Side-chain swaps in a nanobody against an archaeal MoaD/ThiS family protein

The target is a MoaD/ThiS family protein from Archaea: MVSIRLFAGFREKIGAEKIEVSVPVEIRLEDFIRRLGSDYPEIGALIEKSRATIAVNHEIVGMDQIISDSDEIALFPPVSGG

The starting nanobody, numbered sequentially along its chain, is: QVQLQESGGGLVQAGGSLRVSCAASGRTSSIRSVAWFRQAPGKEREFLAAMSFFGTTEYGDSVRGRFTISRDYAKNSVDLQLDGLRPEDTAVYYCAASRLFGLPVDEGELDYWGQGTQVTVSS

Backbone model:
């Protein structure tokens, strides 16, 4: 299970600080976020209206990062200056 | 540090088809959505099609049903299939990209622009 931490507006709109999502052993972050948006339409809609920042294990990473079922994803608003 | 390059333009007879492609290089991990626009001489730039990060699509009214945006995973490109071409479709076709996950239908939402490819439709 991949855990997803929700911050700020994501936490407020979803009503949870964390959710758990079942994934294949390894998956590209890009593919994971696409599946997340499909499986959890409310989360997908929030991401779709934003330039959200995505972190894996407390690091801001590119969409080509490979993740596993032991990783932690964080969704939060875009950081200033990129 | 993102470069977009269009290809596939050219001359085609009315009723014909073309496929234009958009390839990105540089810091491409920041690209989340793509759109196609066109501009004919003396006219404003016109929205044609967009694809969100999630694969959602939108089309301009003048091309709905004739143009199809798609992702080519083998070429790592976002393509626009132009079917049922008319002389009025003659224009420079531009690929554009955004850091926005959703549909970038307004020009102000696009962060990167290509140089354009000419499509000419003869009668």
């Amino acid at each position: 299970m991949v855990s997803i931490r929700l911050f700020a507006g994501f936490r407020e709109k979803i009503g949870a600080e964390k959710i758990e999502v079942s994934v294949p052993v390894e998956i590209r972050l890009e593919d994971f976020i696409r599946r997340l948006g499909s499986d959890y339409p409310e989360i997908g809609a929030l991401i779709e209206k934003s330039r959200a920042t995505i972190a894996v294990n407390h690091e801001i990473v590119g969409m080509d990062q490979i993740i596993s079922d032991s990783d932690e994803i964080a969704l939060f608003p875009p950081v200033s200056g990129g | 540090q993102v470069q977009l390059q269009e290809s596939g333009g050219g001359l085609v007879q009315a009723g014909g088809s073309l496929r234009v492609s958009c390839a990105a290089s540089g810091r491409t991990s920041s690209i989340r959505s793509v759109a196609w626009f066109r501009q004919a001489p003396g006219k404003e730039r016109e929205f044609l099609a967009a694809m969100s990060f999630f694969g959602t699509t939108e089309y301009g009214d003048s091309v709905r049903g004739r143009f199809t945006i798609s992702r080519d995973y083998a070429k790592n490109s976002v393509d626009l299939q132009l079917d049922g071409l008319r002389p009025e479709d003659t224009a420079v076709y531009y690929c554009a990209a955004s850091r926005l996950f959703g549909l970038p239908v307004d020009e102000g939402e696009l962060d990167y622009w290509g140089q354009g490819t000419q499509v000419t439709v003869s009668s």

All structures and binding changes here are computational predictions, unconfirmed by measurement.

After Ser52Thr + Phe53Tyr + Phe54Tyr in CDR2, the predicted interface is less stable. The original Phe53 lies against the target's Glu30, Ile33, Arg34 and Met63, and Phe54 against its Ile33, Arg34, Gly37, Ile47 and Glu48. The mutant has no reliable pose, so the effect of each swap is unknown, and the starting sequence remains the working design.

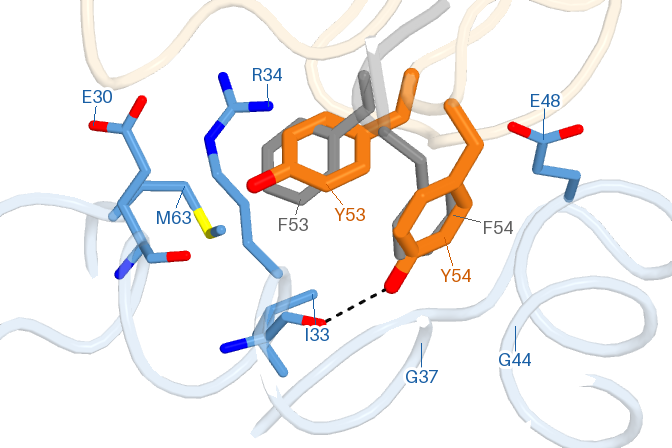
Phe53Tyr and Phe54Tyr near target Ile33, Arg34 and Glu48, with old side chains gray, new ones orange and target residues blue. The close-ups each come from a single predicted structure, whose polar contacts are dashed; the text goes by what most predictions agree on, which may be fewer bonds.

Arg32Lys + Ser52Asp + Ser98Gly is a probable impairment in the prediction and is dropped. The original residues only graze the target, Arg32 and Ser98 near its Arg51 and Ser52 near its Glu48. Aspartate could repel that glutamate, but no dependable pose emerges to show it.

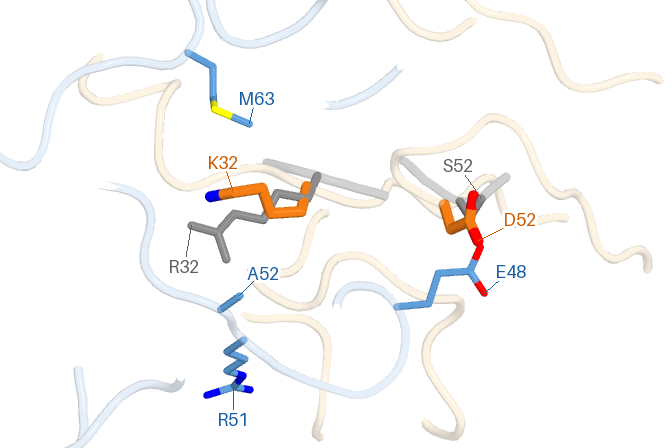
Arg32Lys and Ser52Asp with target Glu48, Arg51, Ala52 and Met63.

Following Ser30Val + Arg99Leu + Phe101Leu, the binder is predicted to bind far more tightly, and this mutant becomes the working design. In CDR3, Arg99 sat near the target's like-charged Arg51, whereas Leu99 rests on target Ile60 and hydrogen-bonds through its backbone to Thr53. Phe101 lay against target Ile47, Glu48, Arg51 and Met63. Leu101 settles among Ile33, Ile47, Thr53 and Ile54, and its backbone partner changes from Ser50 to Ala52. Val30 makes only light contact.

The whole pose shifts. In CDR1, Ser29 gains hydrogen bonds to target Met63 and Asp64, and Arg32 to Thr53, while CDR2 loses some contact with target Arg34. Relieved repulsion and better nonpolar fit probably contribute, though the swaps cannot be credited separately.

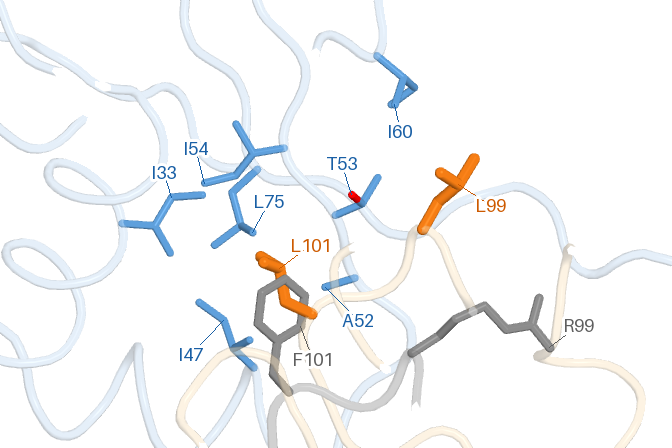
Arg99Leu and Phe101Leu with target Ile33, Ile47, Thr53, Ile54 and Ile60.

With Phe54Tyr + Thr56Ser + Glu109Asp, the modelled interface is more stable, and all three swaps are carried forward. Tyr54 keeps the ring's packing and adds a hydrogen bond to the backbone of target Ile33. Ser56 retains threonine's hydrogen bond to target Glu48 without packing against it. Where Glu109 merely lay against target Arg51, the shorter Asp109 forms a salt bridge. The gain plausibly comes from adding polar bonds while preserving the aromatic contact.

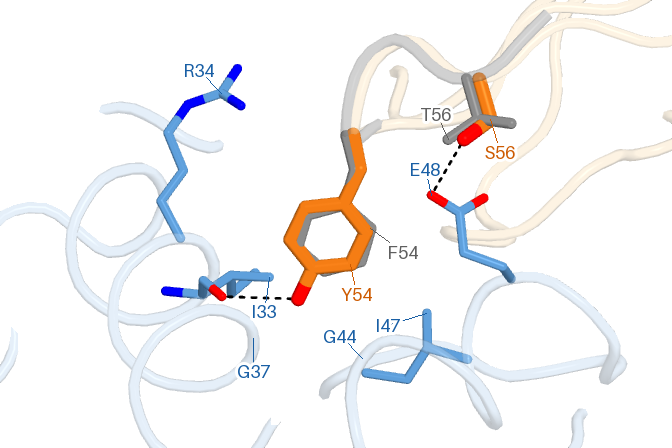
Phe54Tyr and Thr56Ser with target Ile33, Gly37, Ile47 and Glu48.

For Ser52Phe + Leu110His, the prediction is a large impairment, and the working design stands. Ser52 hydrogen-bonds to target Glu48, which phenylalanine cannot do, and the ring finds no lasting contact instead. Position 110 stays off the target. Binder Ser29 and Arg32 also lose hydrogen bonds, suggesting a disturbance that reaches CDR1.

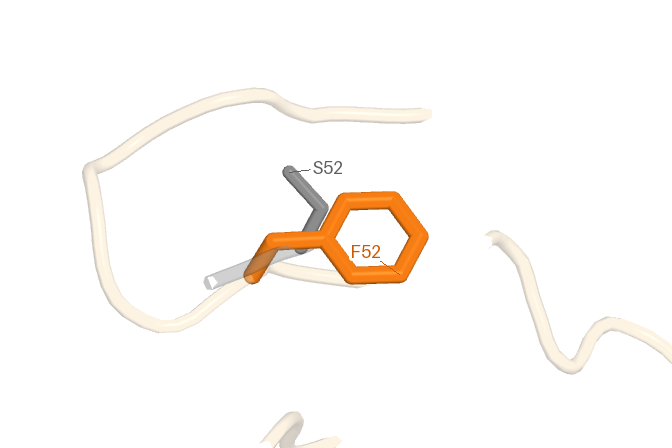
Ser52Phe, with the old binder laid onto the new pose and no target residue close enough to draw.

Following Arg32Leu + Tyr54Phe + Asp109Glu, the binder is expected to bind far less tightly, and the mutant is discarded. Arg32 had hydrogen-bonded to target Thr53 and the backbones of Ile54 and Val61, and Tyr54 to the backbone of Ile33. Neither replacement side chain can donate such bonds. That is a likely cause, although the mutant cannot be placed with confidence.

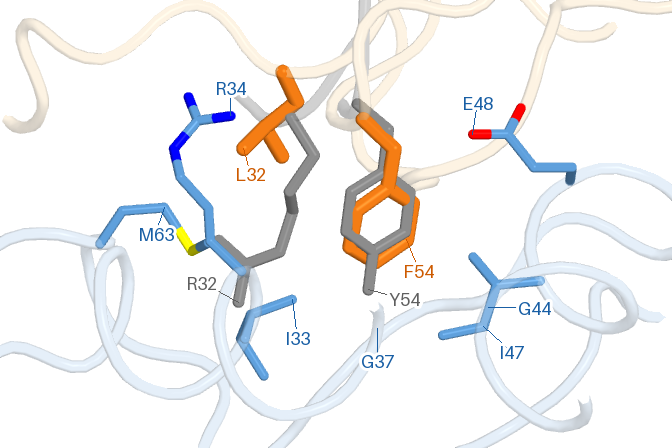
Arg32Leu and Tyr54Phe with target Ile33, Ile47, Glu48 and Met63.

The computed interface after Arg32Thr + Leu99Gln + Asp111Glu is much less stable, so none of these swaps is kept. Thr32 still touches target Met63 but seems too short to make arginine's hydrogen bonds. Polar Gln99 gives up leucine's packing on target Ile60 and the backbone bond to Thr53. Position 111 loses only a glancing contact with target Gly82.

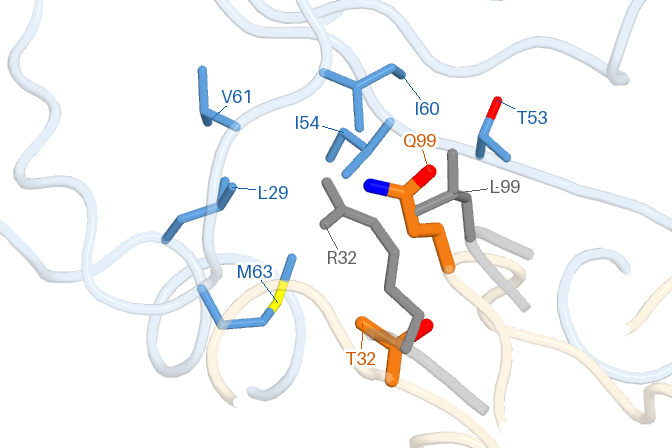
Arg32Thr and Leu99Gln with target Thr53, Ile54, Ile60, Val61 and Met63.

Pro104Gln + Leu110Tyr is a predicted improvement and becomes the working design. Pro104 made no steady contact, whereas the amide-bearing Gln104 hydrogen-bonds to the backbone of target Ser50. Neither leucine nor tyrosine at 110 engages the target. The new bond is the visible explanation, but an indirect effect of Tyr110 on the loop cannot be excluded.

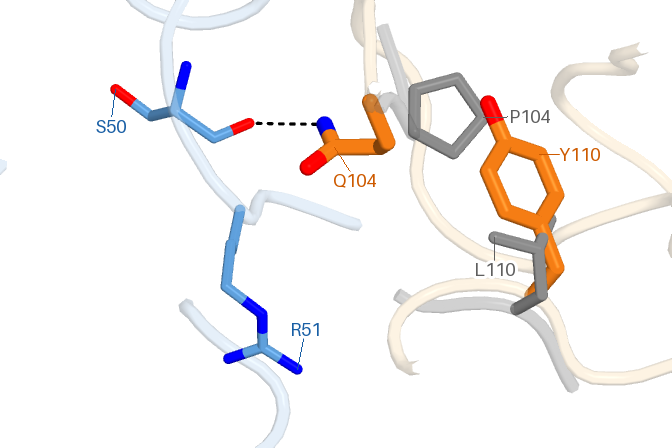
Pro104Gln and Leu110Tyr with target Ser50 and Arg51.

Following Ser29Gly + Ser56Gly + Leu100Glu, predicted binding is far weaker, and the mutant is set aside. The glycines forfeit the serines' hydrogen bonds to target Asp64 and Glu48, respectively. Glu100 leaves target Arg51 and hydrogen-bonds to Thr53, while binder Arg32 and Leu99 lose their own bonds to that threonine. A new hydrogen bond may be worth little when it displaces established ones.

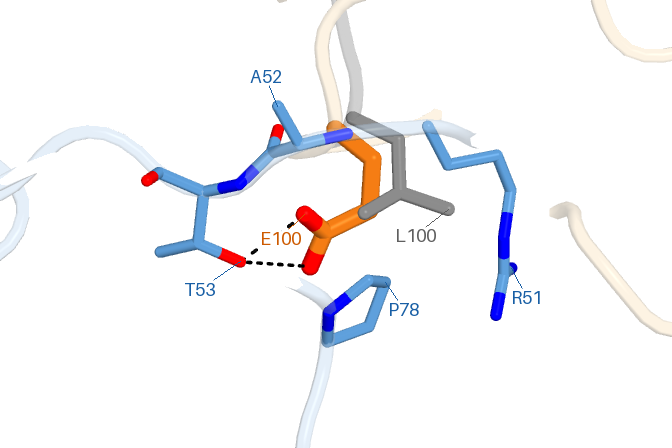
Leu100Glu with target Arg51, Ala52, Thr53 and Pro78.

After Val30Ala + Phe53Arg + Leu103Phe, the modelled interface is far less stable, and the swaps are dropped. Val30 only brushed the target, and Leu103 bonded backbone to backbone with its Glu48. Arginine at 53 replaces a well-packed ring with positive charge near target Arg34. Repulsion is plausible, but the pose is too uncertain to confirm it.

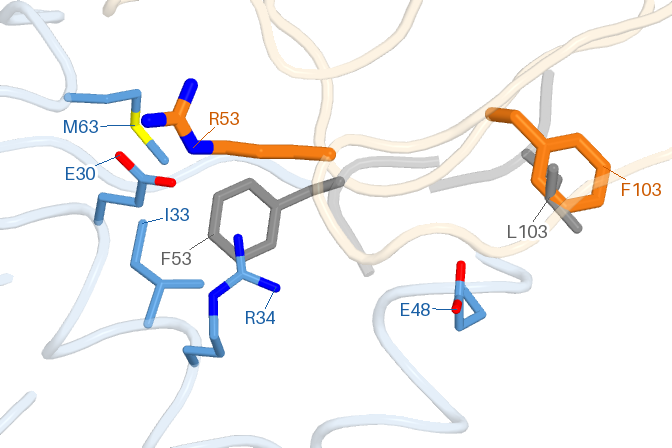
Phe53Arg and Leu103Phe, laid onto the earlier design's pose, with target Glu30, Ile33, Arg34, Glu48 and Met63.

Tyr54Phe + Thr57Glu + Leu100Trp is a computed impairment, leaving the working design unchanged. Phe54 packs as tyrosine did but lacks the hydrogen bond to target Ile33, consistent with the hydroxyl being useful. The bulkier Trp100 keeps contact with target Arg51 and Ala52 while trading Pro78 for Thr53. Position 57 has no steady contact in either form.

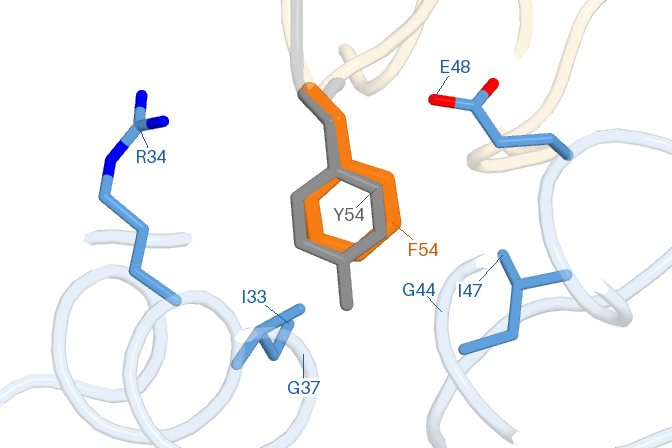
Tyr54Phe with target Ile33, Gly37, Ile47 and Glu48.

Following Phe53Val + Asp109Glu, the binder is predicted to bind less tightly, and neither swap is retained. Val53 reaches only target Ile33, losing the ring's contacts with Glu30, Arg34 and Met63, and binder Leu101 slips from Ile33 toward Ala52. Glu109 preserves the salt bridge to target Arg51, so reduced packing is the likelier cause.

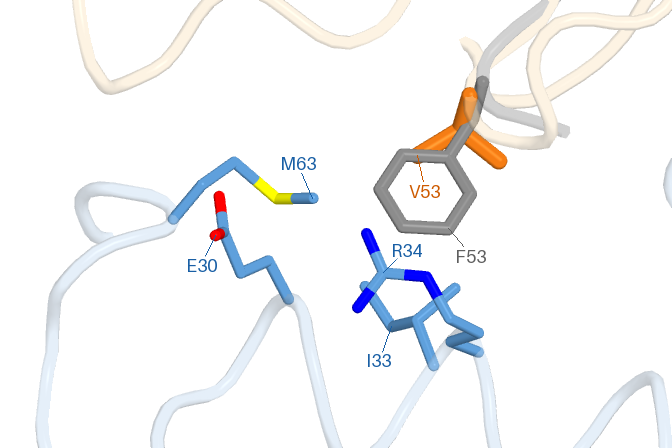
Phe53Val with target Glu30, Ile33, Arg34 and Met63.

The predicted interface after Arg32His + Tyr54Pro + Leu101Val is far less stable, and the mutant is rejected without yielding a trustworthy pose. Histidine lacks arginine's reach, proline removes the aromatic ring and constrains the backbone, and valine is shorter than the leucine lodged among the target's isoleucines. Any of these could contribute.

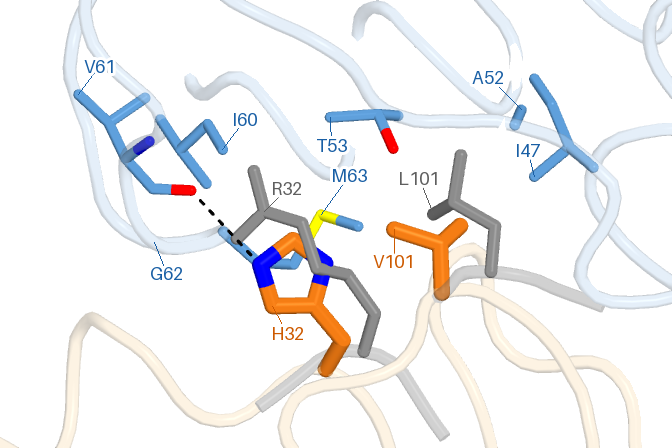
Arg32His and Leu101Val with target Ile47, Ala52, Thr53, Val61 and Met63.

Arg32Trp + Tyr54Ser + Leu103Ile brings a large predicted impairment and is not carried forward. Trp32 packs against target Leu29, Glu30, Ile54 and Met63 but makes none of arginine's hydrogen bonds. Ser54 bonds to target Glu48 and abandons tyrosine's packing, while binder Phe53 moves toward Ile47 and Glu48, away from its former site. Ile103 loses the backbone bond to Glu48. The new contacts apparently cannot replace the old ones.

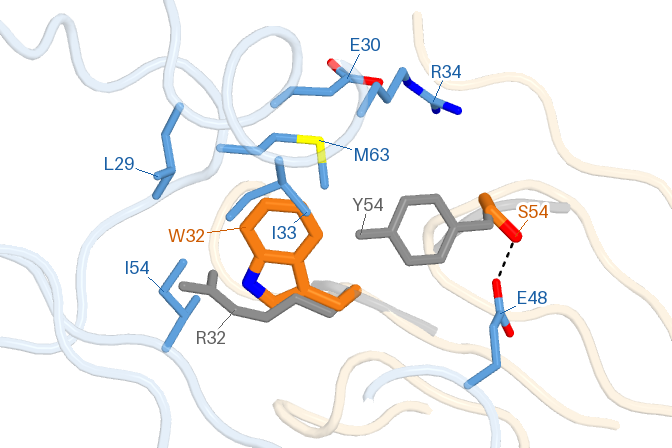
Arg32Trp and Tyr54Ser with target Leu29, Glu30, Ile33, Glu48, Ile54 and Met63.

Following Val30Thr + Ser52Gly + Asp109Arg, binding is expected to be much weaker, so the working design is retained. Thr30, like valine, only skims target Val61 and Gly62. Gly52 loses the hydrogen bond to target Glu48, and Arg109 turns the salt bridge with target Arg51 into a meeting of like charges. These last changes probably account for most of the loss.

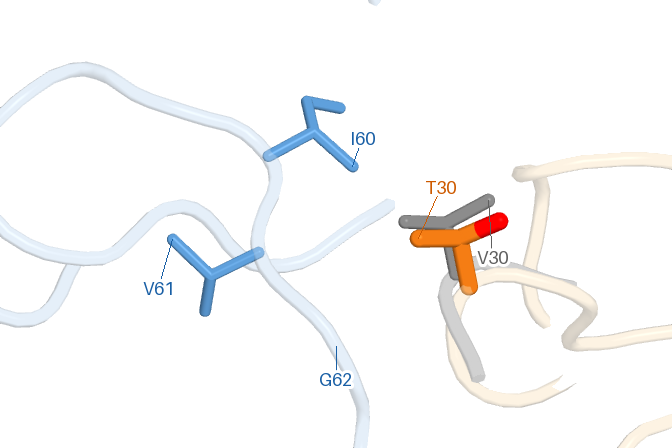
Val30Thr with target Ile60, Val61 and Gly62.

With Ser29Phe + Phe53Met, the computed interface is much less stable, and both swaps are discarded. Phe29 lies on target Val61 and Gly62 but loses serine's backbone bond to Met63 and its hydrogen bond to Asp64. Met53 keeps much of the ring's packing and exchanges its packing on target Arg34 for a backbone bond, while binder Leu101 leaves Ile33. The lost CDR1 bonds may therefore matter more.

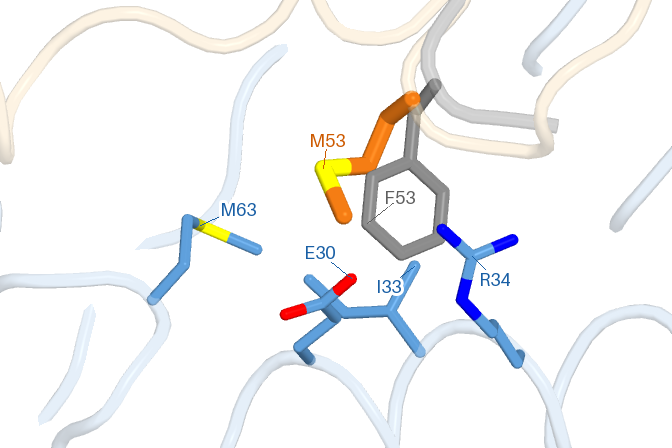
Phe53Met with target Glu30, Ile33, Arg34 and Met63.

For Ser52Phe + Phe53Arg + Leu103Phe, a severe impairment is predicted, and the mutant is dropped. It removes the hydroxyl that bonds to target Glu48, puts a charge in place of the ring beside target Arg34, and enlarges a residue whose backbone meets Glu48. With no credible pose, their separate effects remain unresolved.

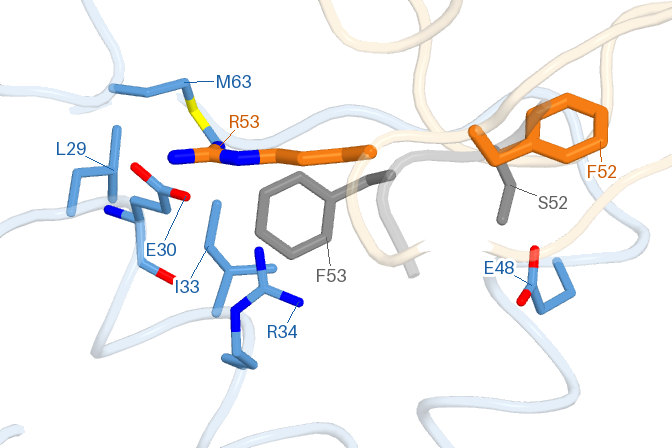
Ser52Phe and Phe53Arg, laid onto the earlier design's pose, with target Glu30, Ile33, Arg34, Glu48 and Met63.

Following Tyr54Met + Leu99Thr + Leu100Glu, the binder is predicted to bind far less tightly, and these swaps are also set aside. Methionine lacks tyrosine's ring and hydroxyl, and polar residues replace the leucines that lay on target Ile60 and on Arg51, Ala52 and Pro78. Poorer packing is a reasonable inference, though no reliable pose supports it.

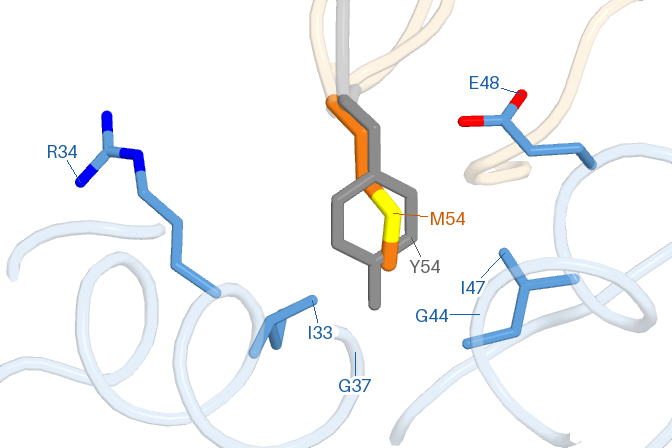
Tyr54Met with target Ile33, Gly37, Ile47 and Glu48.

The best design carries Ser30Val + Phe54Tyr + Thr56Ser + Arg99Leu + Phe101Leu + Pro104Gln + Glu109Asp + Leu110Tyr. It has a confidently modelled interface and is predicted to bind far better than the starting nanobody.

Its sequence is: QVQLQESGGGLVQAGGSLRVSCAASGRTSVIRSVAWFRQAPGKEREFLAAMSFYGSTEYGDSVRGRFTISRDYAKNSVDLQLDGLRPEDTAVYYCAASLLLGLQVDEGDYDYWGQGTQVTVSS

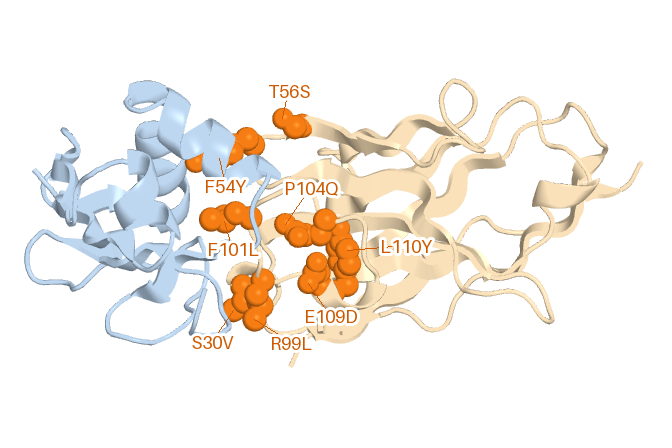
The final complex, with the target pale blue, the binder pale orange and side chains that differ from the start as orange spheres.

Against this target, the predictions favor nonpolar packing supported by well-placed polar bonds, with the caution that every swap was tried in combination. Aromatic rings suit binder positions 53 and 54, against the target's helices around Ile33 and Ile47, with tyrosine preferred at 54 in the final pose. Leucines suit 99, 100 and 101, where they meet target Ile60, Pro78 and the Ile33, Ile47 and Ile54 patch, respectively.

The favored polar residues are Arg32, reaching target Thr53 and nearby backbone, Ser29 for Asp64, Ser52 and Ser56 for Glu48, Gln104 for the Ser50 backbone, and an acid at 109 for Arg51. Binder positions 29, 99, 101 and 103 also bond through their backbones, so their loop geometry seems worth preserving. The predictions disfavor designs that put positive charge beside target Arg51 or Arg34, replace the contacting serines with glycine or phenylalanine, substitute Arg32, remove the aromatic rings, or make the leucines at 99 and 100 polar.